Biochemist: How does a small protein grip a surface that mixes positively charged side chains with proline and tyrosine rings? Charges need partners or water, while rings favor close packing. That is the problem this bacterial Rrf2 family transcriptional regulator poses for a 72-residue minibinder.

The target: MLSPLVGYAATALGHIAISGGTPLQVREIAAATGVPAPYLSKIVNQLSRKGFVVTRRGTGGGVQLSVDPDAVTLLELCEALEDPILSPQCMLGLGACDDDVACPAHEFSREIRERQMEFLRETTLHDVGRFHARGLARGAMSRSAFTRSANQTRKHAPAPRTKRRKGAGG

The starting binder: NKKKRRKLTKKEYKQLTEFAEDHYELNLDDMVEIYSKQIGISEDLAEELIEAYWDSLQHGESFEEYYKRIKQ

This is the structural model for those sequences.
């Protein structure tokens, strides 16, 4: 599975892509994607350092793509963010299967990995945005990310869920 | 080496967390500039702390737990 970092990054970039290319504020992206705003700040910084976005200050500013979302793939995003999915891992840890052609787990794992790599090579950031705009992937991404993270992250100080009503001057 | 002098107090962990929550719209360079001036630390240290705070968010642990683990 893609790491939460790359998953959130793809979701954020996809949302920016389908929003017409105008700058979006972090709070707007967070609201649309369900990613907590401080976590999204981390993602935007990493994406900016890797050349996927730029940030603009002032009125009308925000986060804007600096890549063509129809030309950039999930594989390139995984490479830029060094996602563990790029490192071959035996799904079952069956080192003996590598030496035995008869092992069904070895061939199955290779086939899954090939299909995973094909998907990553073929899926653009814009494809992700269009998929999430239909609501299905956005619900699934938000639910799995927050449900799994809420079980762990709430115990270990996740990004604040409440937006502190102190205002921007805070 | 450079990483052995980064002990933070509980107050300092909280101050960074609150800073990041209040300034999440800023890019890193602006956060570093403001945070370093507010706390009176170098920009290099401010950047390291802000980036470490961000990294902690993906690990399911508090910033204090994370930073103590990666620094000594």
């Amino acid at each position: 599975m893609l790491s939460p970092l790359v998953g959130y990054a793809a979701t954020a970039l996809g949302h920016i892509a389908i929003s017409g290319g105008t700058p979006l504020q972090v709070r707007e992206i967070a609201a649309a994607t369900g990613v907590p705003a401080p976590y999204l700040s981390k993602i935007v910084n990493q994406l900016s350092r890797k050349g996927f976005v730029v940030t603009r200050r002032g009125t009308g500013g925000g986060v804007q793509l600096s890549v063509d979302p129809d030309a950039v793939t999930l594989l390139e995003l995984c490479e830029a963010l060094e996602d563990p999915i790029l490192s071959p891992q035996c799904m079952l840890g069956l080192g003996a299967c590598d030496d035995d052609v008869a092992c069904p787990a070895h061939e199955f794992s290779r086939e899954i990995r090939e299909r995973q790599m094909e998907f990553l090579r073929e899926t653009t950031l814009h494809d992700v945005g269009r998929f999430h705009a239909r609501g299905l992937a956005r619900g699934a991404m938000s639910r799995s990310a927050f449900t799994r993270s809420a079980n762990q992250t709430r115990k270990h100080a996740p990004a604040p869920r409440t937006k502190r009503r102190k205002g921007a001057g805070g | 080496n450079k990483k052995k002098r980064r002990k933070l107090t509980k107050k300092e962990y909280k101050q960074l967390t609150e800073f990041a929550e209040d300034h999440y719209e800023l890019n890193l360079d602006d956060m570093v500039e403001i945070y370093s001036k507010q706390i009176g630390i170098s920009e290099d240290l401010a950047e390291e702390l802000i980036e470490a705070y961000w990294d902690s968010l993906q690990h399911g642990e508090s910033f204090e737990e994370y930073y103590k683990r990666i620094k000594q």

Structural biologist: Every structure and binding effect we discuss is computed, not measured.

Biochemist: The first trial puts glutamine in place of the binder's Met31, aspartate in place of Glu51 and glutamine in place of Trp54. Tell me plainly whether that helps or harms binding.

Structural biologist: It helps, by prediction. In helix 3, Trp54 lies against target Ser41, Lys42 and Asn45, whereas the smaller glutamine meets Pro38 and Lys42. Nearby, position 51 switches its salt bridge from target Arg49 to Lys42. In helix 2, Gln31 grazes target Ser41, where methionine has no steady contact. The binder shifts, bringing its Glu21, Tyr24 and Tyr53 onto target Pro38, while its Gln58 releases target Lys42. No single substitution can take the credit, and all three enter the running best.

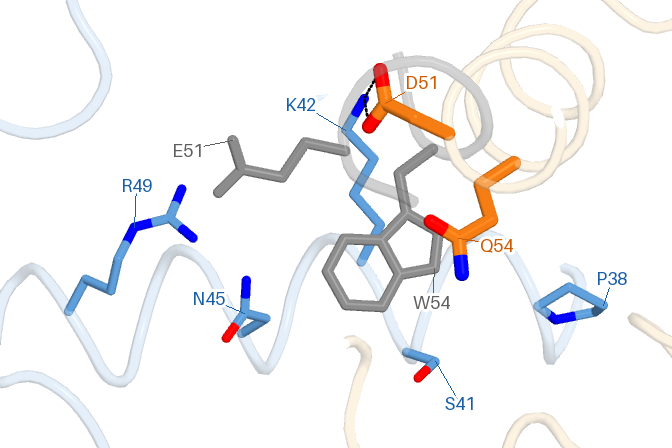
Glutamine replaces binder Trp54 and aspartate replaces Glu51 (old side chains gray, new orange), with target Pro38, Ser41, Lys42, Asn45 and Arg49 in blue. In every panel, a dashed line is a polar contact in that particular model; the discussion ignores those that don't recur across predictions.

Biochemist: Do lysine in place of Glu21, valine in place of Glu25 and leucine in place of Asp30 leave binding unchanged?

Structural biologist: No, predicted binding falls sharply. In the running best, Glu21 of helix 1 rests on target Pro38, and Asp30 of helix 2 pairs with target Arg57. The loop residue Glu25 hydrogen-bonds to the backbone of target Val26 and Arg27 and salt-bridges that arginine. The variant has no reliable placement, plausibly because it loses three acids facing a basic site.

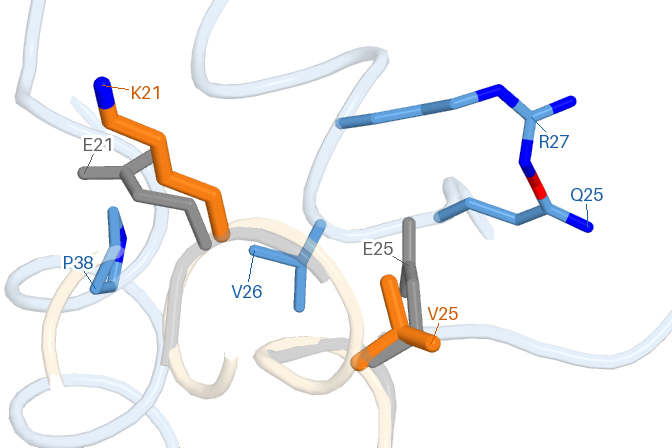
Valine in place of Glu25 and lysine in place of Glu21, overlaid on the earlier pose beside target Gln25, Val26, Arg27 and Pro38.

Biochemist: Should valine in place of Ala20, glycine in place of Glu21 and phenylalanine in place of Glu25 count as a gain of binding?

Structural biologist: No, the predicted loss is large, with no convincing docking. Ala20 brushes target Pro38 alongside Glu21. Glycine may loosen helix 1, and phenylalanine cannot reproduce Glu25's polar bonds, but these effects are not separated here.

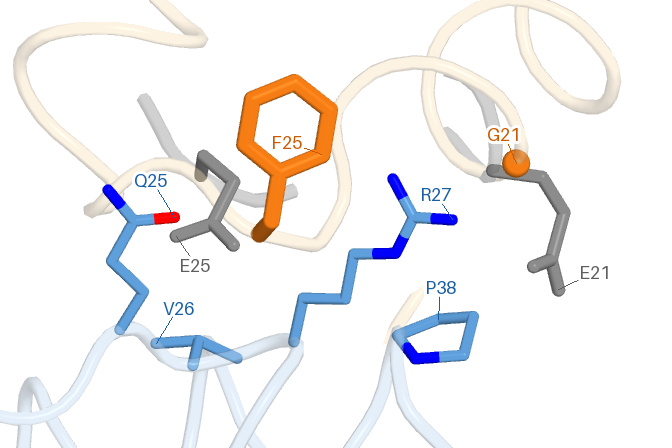
Phenylalanine in place of Glu25 and glycine in place of Glu21, with target Gln25, Val26, Arg27 and Pro38.

Biochemist: Compare methionine in place of Glu25, alone, with the running best: which binds more tightly?

Structural biologist: The running best, by a wide predicted margin. This substitution is enough to leave the binder without a dependable position. Methionine has similar reach, so the missing ingredient is probably the carboxylate that engages the target's backbone and Arg27.

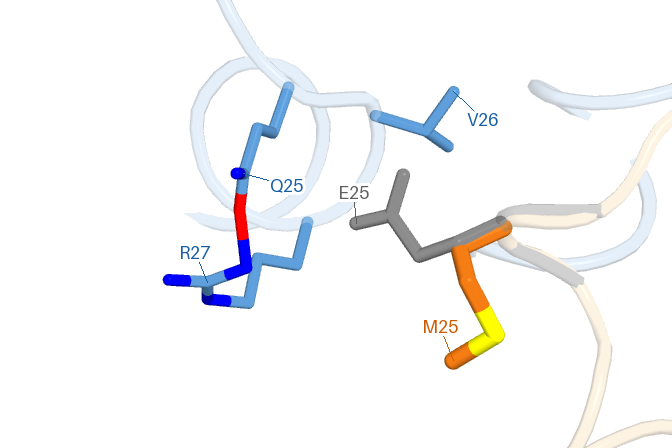
Methionine in place of Glu25, overlaid on the earlier pose beside target Gln25, Val26 and Arg27.

Biochemist: Do isoleucine in place of Asp55, phenylalanine in place of Leu57 and tyrosine in place of Gln58 help or harm?

Structural biologist: They harm predicted binding greatly. Asp55 in helix 3 salt-bridges target Lys42. In the following loop, Leu57 covers target Pro36, Pro38 and Tyr39, and Gln58 hydrogen-bonds to that tyrosine. Lost charge or added bulk could be responsible, but the variant's placement is too uncertain to tell.

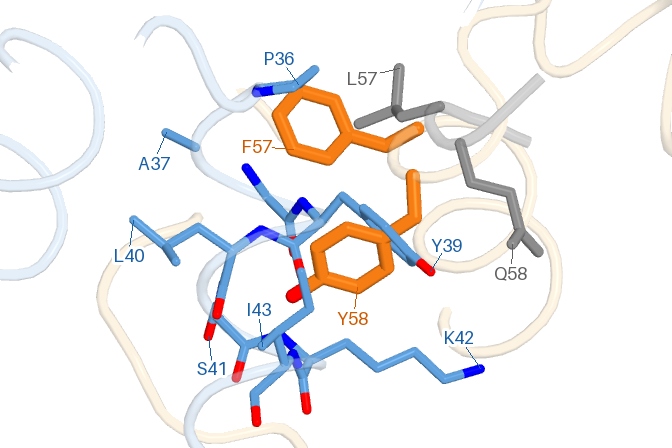
Tyrosine in place of Gln58 and phenylalanine in place of Leu57, overlaid on the earlier pose along target Pro36 through Ile43.

Biochemist: Does methionine in place of Asp55, by itself, leave binding unchanged?

Structural biologist: No, computed binding goes down, though less steeply. Methionine cannot form the salt bridge to target Lys42, and no clear docking emerges, suggesting that the charge matters in this arrangement.

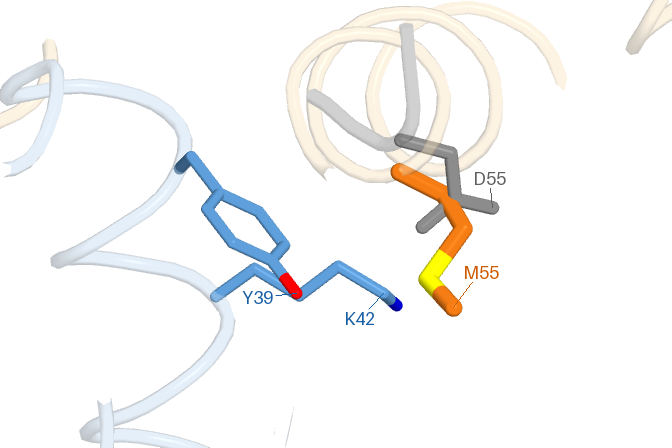
Methionine in place of Asp55, with target Tyr39 and Lys42.

Biochemist: Is glycine in place of Tyr24 a gain-of-binding variant?

Structural biologist: No, it is predicted to lose heavily. This loop tyrosine spans target Val26, Arg27, Ala37 and Pro38, with a backbone hydrogen bond to Ser41. With glycine, the binder finds no settled position, probably because the ring's packing disappears and the loop grows more flexible.

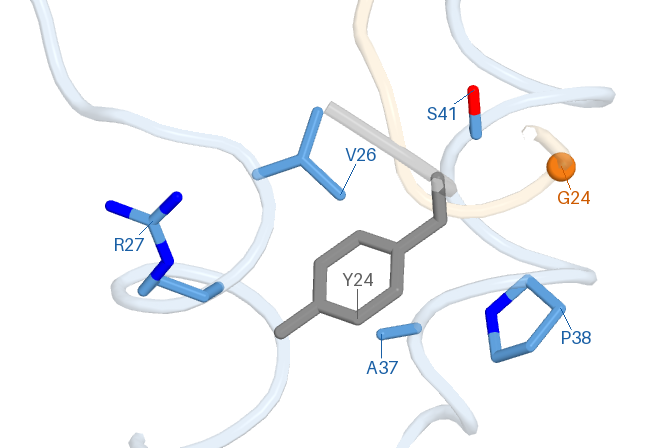
Glycine in place of Tyr24, with target Val26, Arg27, Ala37, Pro38 and Ser41.

Biochemist: Which binds more tightly, the variant with proline in place of His59 or the running best?

Structural biologist: The variant, by a large predicted margin. His59, in a loop, makes no lasting target contact, whereas proline nestles against target Pro4 and Tyr39 in a different binding pose. Its nonpolar ring plausibly suits those rings, and its restricted backbone may steady the loop. Pro59 joins the running best.

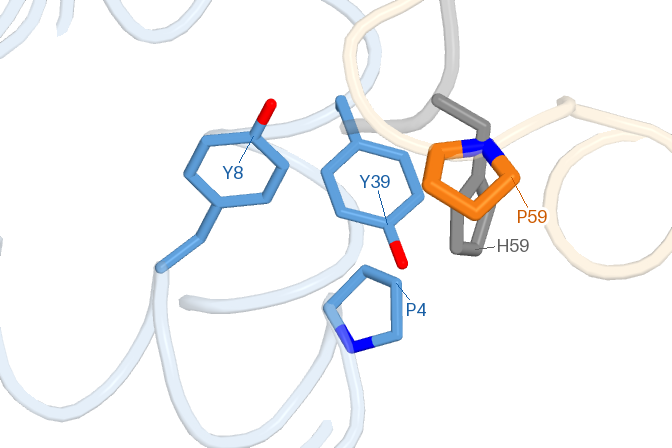
Proline in place of His59, with the old binder overlaid on the new pose beside target Pro4, Tyr8 and Tyr39.

Biochemist: Tell me whether serine in place of Asn27 helps or harms.

Structural biologist: It helps predicted binding. Both residues sit against target Thr55 from the binder's loop, so the contacts do not explain the gain. Ser27 is carried forward.

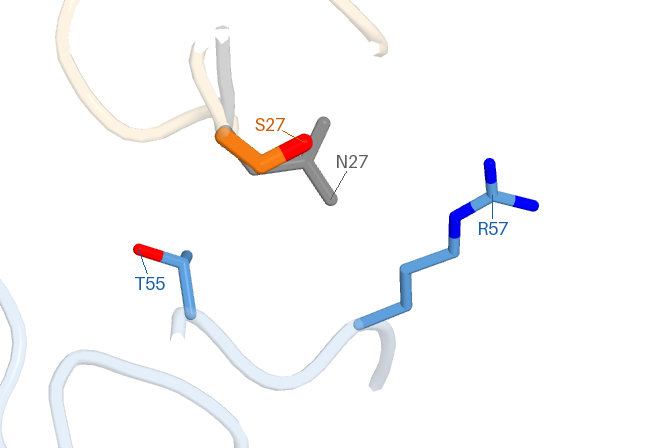
Serine in place of Asn27, with target Thr55 and Arg57.

Biochemist: Do asparagine in place of Ser27, glutamate in place of Asp51 and phenylalanine in place of Pro59 leave binding unchanged?

Structural biologist: No, modelled binding drops a long way. The pose changes, and these positions lose their respective holds on target Thr55, on Arg49 (Asp51's current salt-bridge partner), and on Pro4 and Tyr39. Removing two individually favorable residues probably contributes, though position 51's share is unknown.

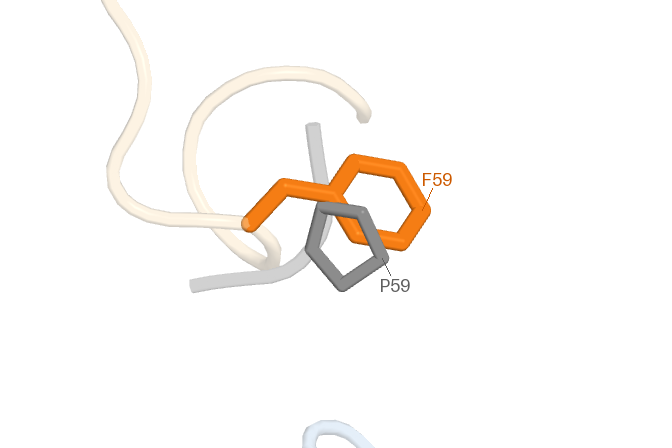
Phenylalanine in place of Pro59, with the old binder overlaid on the new pose and no target residue near enough to draw.

Biochemist: Should histidine in place of Leu26 be considered a gain of binding?

Structural biologist: No, predicted binding is about the same. Either loop residue only skims target Thr55, so little seems at stake. The running best keeps leucine.

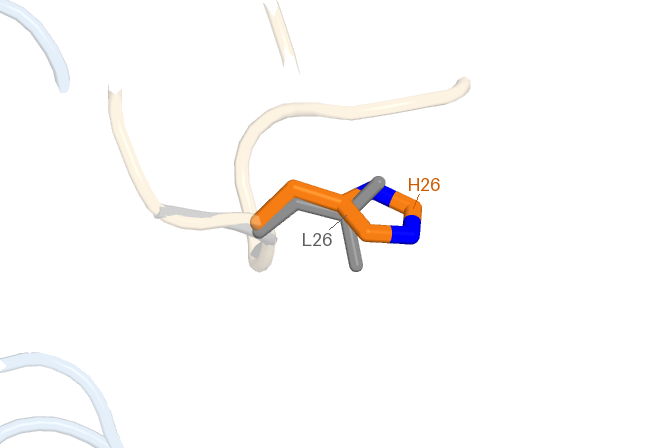
Histidine in place of Leu26, with no target residue near enough to draw.

Biochemist: Compare leucine in place of Gln31 with the running best: which holds tighter?

Structural biologist: The running best is expected to, by far. Gln31 only grazes target Ser41 and Asn45, yet leucine leaves no trustworthy docking. Those polar neighbors may disfavor it, but such light contacts hardly explain so large a loss.

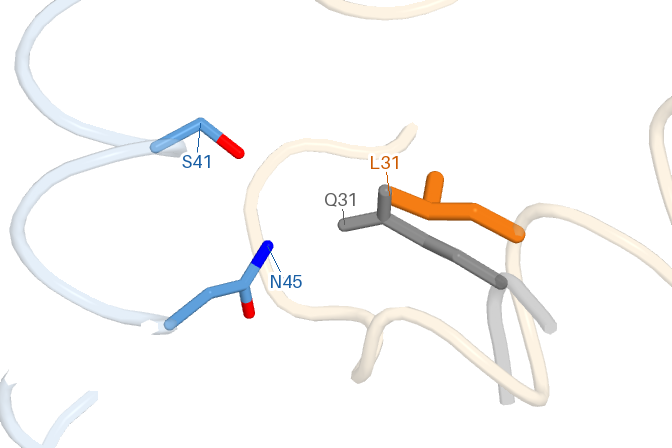
Leucine in place of Gln31, with target Ser41 and Asn45.

Biochemist: Does threonine in place of Phe63 help or harm?

Structural biologist: It harms predicted binding severely. Phe63, in helix 4, presses on target Pro38, while threonine scarcely reaches Pro36 and Pro38. Aromatic faces pack well against proline, and a short polar side chain is probably a poor substitute.

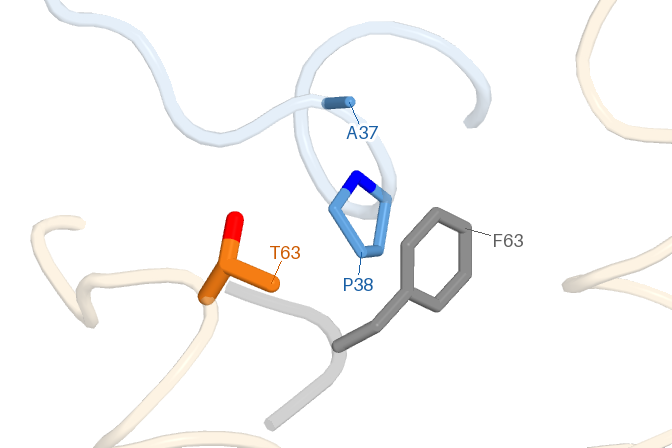
Threonine in place of Phe63, with the old binder overlaid on the new pose beside target Ala37 and Pro38.

Biochemist: Does tryptophan in place of Asp30 leave binding unchanged?

Structural biologist: No, computed binding is much weaker. Tryptophan leans on target Arg57 where aspartate forms a salt bridge. Binder Asp29 takes up a bridge to that arginine, and Tyr24 gains a backbone hydrogen bond to target Ser41, but these apparently cannot compensate. Both charge and size may matter.

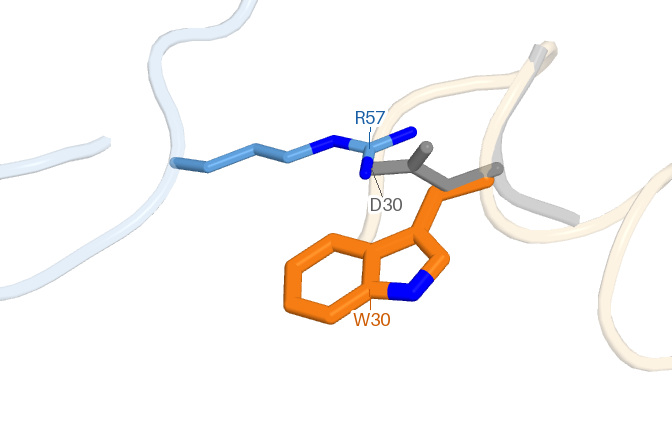
Tryptophan in place of Asp30, with target Arg57.

Biochemist: Is histidine in place of Phe63 a gain-of-binding variant?

Structural biologist: No, it shows a large predicted loss. Position 63 loses its contact with target Pro38, although binder Tyr24 gains the backbone hydrogen bond to target Ser41. Together with threonine, this suggests that the position needs a large nonpolar surface, which a smaller polar ring cannot supply.

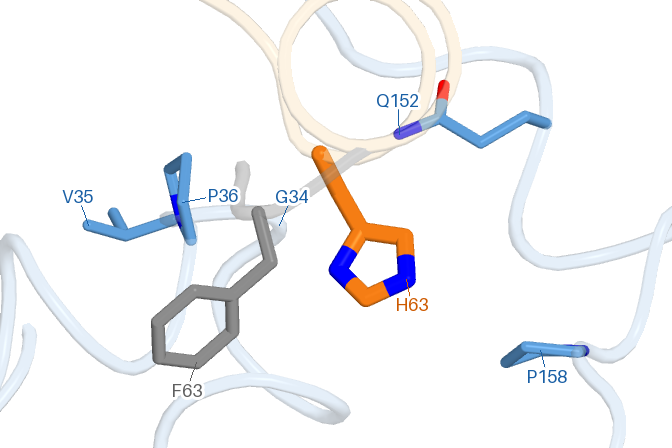
Histidine in place of Phe63, with the old binder overlaid on the new pose beside target Gly34, Val35, Pro36, Gln152 and Pro158.

Biochemist: Which binds more tightly, the running best or the variant with valine in place of Tyr53?

Structural biologist: The running best, and the predicted gap is wide. Tyr53 in helix 3 lightly touches target Pro38, and valine makes no steady contact. That alone explains little. The ring might also support the binder's fold, or the branched valine might suit the helix poorly.

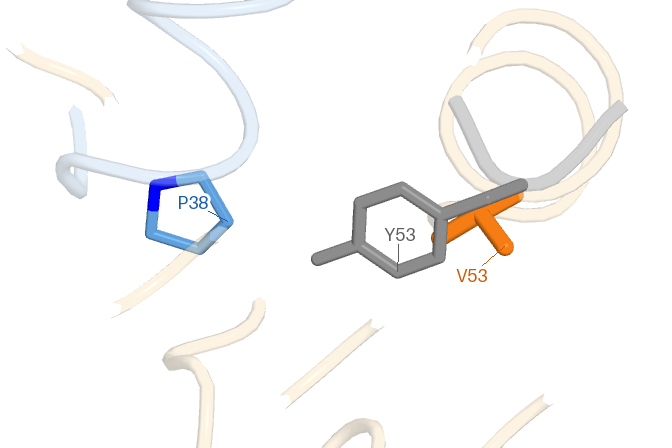
Valine in place of Tyr53, with target Pro38.

Biochemist: Plainly, does histidine in place of Glu25 help or harm?

Structural biologist: It harms predicted binding badly. Histidine touches and hydrogen-bonds to target Arg27, but loses the salt bridge, the bonds to the target's backbone and the packing on target Gln25 and Val26. New contacts from binder Tyr24 to target Arg27 and Ser41, and from Asp30 to target Arg57, seem insufficient to replace them.

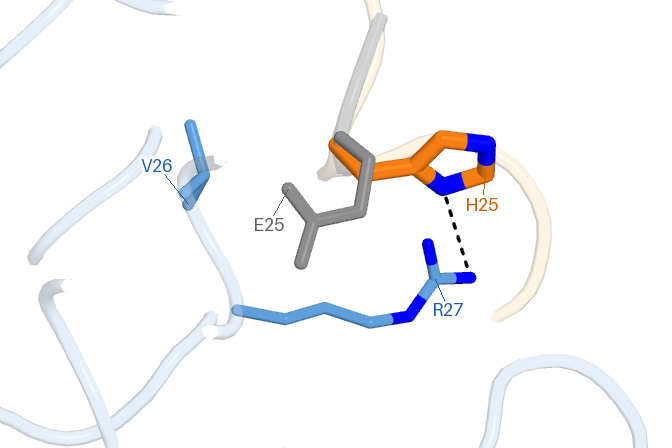
Histidine in place of Glu25, with the old binder overlaid on the new pose beside target Val26 and Arg27.

Biochemist: Does leucine in place of Glu25 leave binding unchanged?

Structural biologist: No, expected binding falls steeply, with no credible placement. Leucine's side chain can neither hydrogen-bond to the target's backbone nor pair with Arg27. Every replacement tried here lacks a carboxylate, which is the likeliest shared cause.

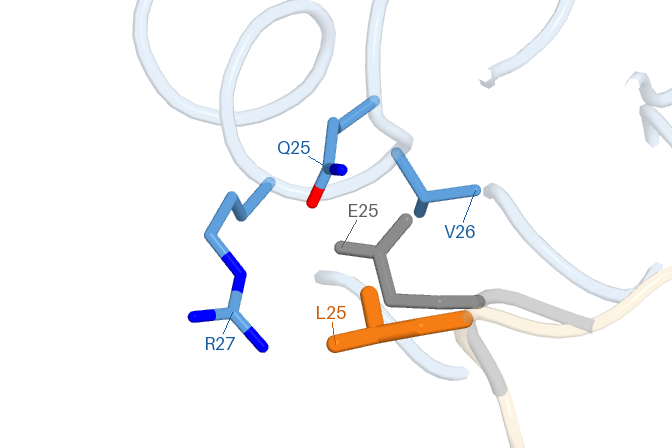
Leucine in place of Glu25, overlaid on the earlier pose beside target Gln25, Val26 and Arg27.

Biochemist: Which design is best overall?

Structural biologist: The one carrying Ser27, Gln31, Asp51, Gln54 and Pro59. It is predicted to bind far better than the start, with a confidently modelled interface.

Its sequence: NKKKRRKLTKKEYKQLTEFAEDHYELSLDDQVEIYSKQIGISEDLAEELIDAYQDSLQPGESFEEYYKRIKQ

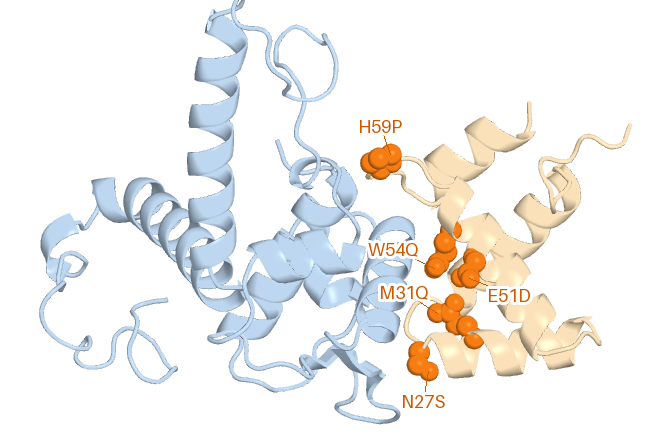
The whole final complex, with the target pale blue, the binder pale orange and side chains that differ from the start as orange spheres.

Biochemist: What does this target want from a binder?

Structural biologist: The predictions favor well-placed acids. Binder Glu25 has the strongest support, engaging target Arg27 and the adjoining backbone. Binder Asp30 pairs with target Arg57, while Glu47 and Asp51, neither tested alone, pair with target Arg49. Binder Asp55 is favored over methionine in an earlier pose, though its bridge is absent from the final interface.

They also favor rings against the nonpolar patches: Tyr24 on target Val26 and Ala37, Phe63 on target Pro38, and Pro59 on target Pro4 and Tyr39, with binder Leu57 packing alongside. Modest polar residues appear to suit the ground between, with Ser27 at target Thr55, Gln31 near target Ser41, and Gln54 at target Lys42 and Asn45.

They argue against trading those acids for hydrophobic side chains, putting leucine at binder position 31, or shrinking the binder's Tyr24, Tyr53 or Phe63, even where the contact looks slight.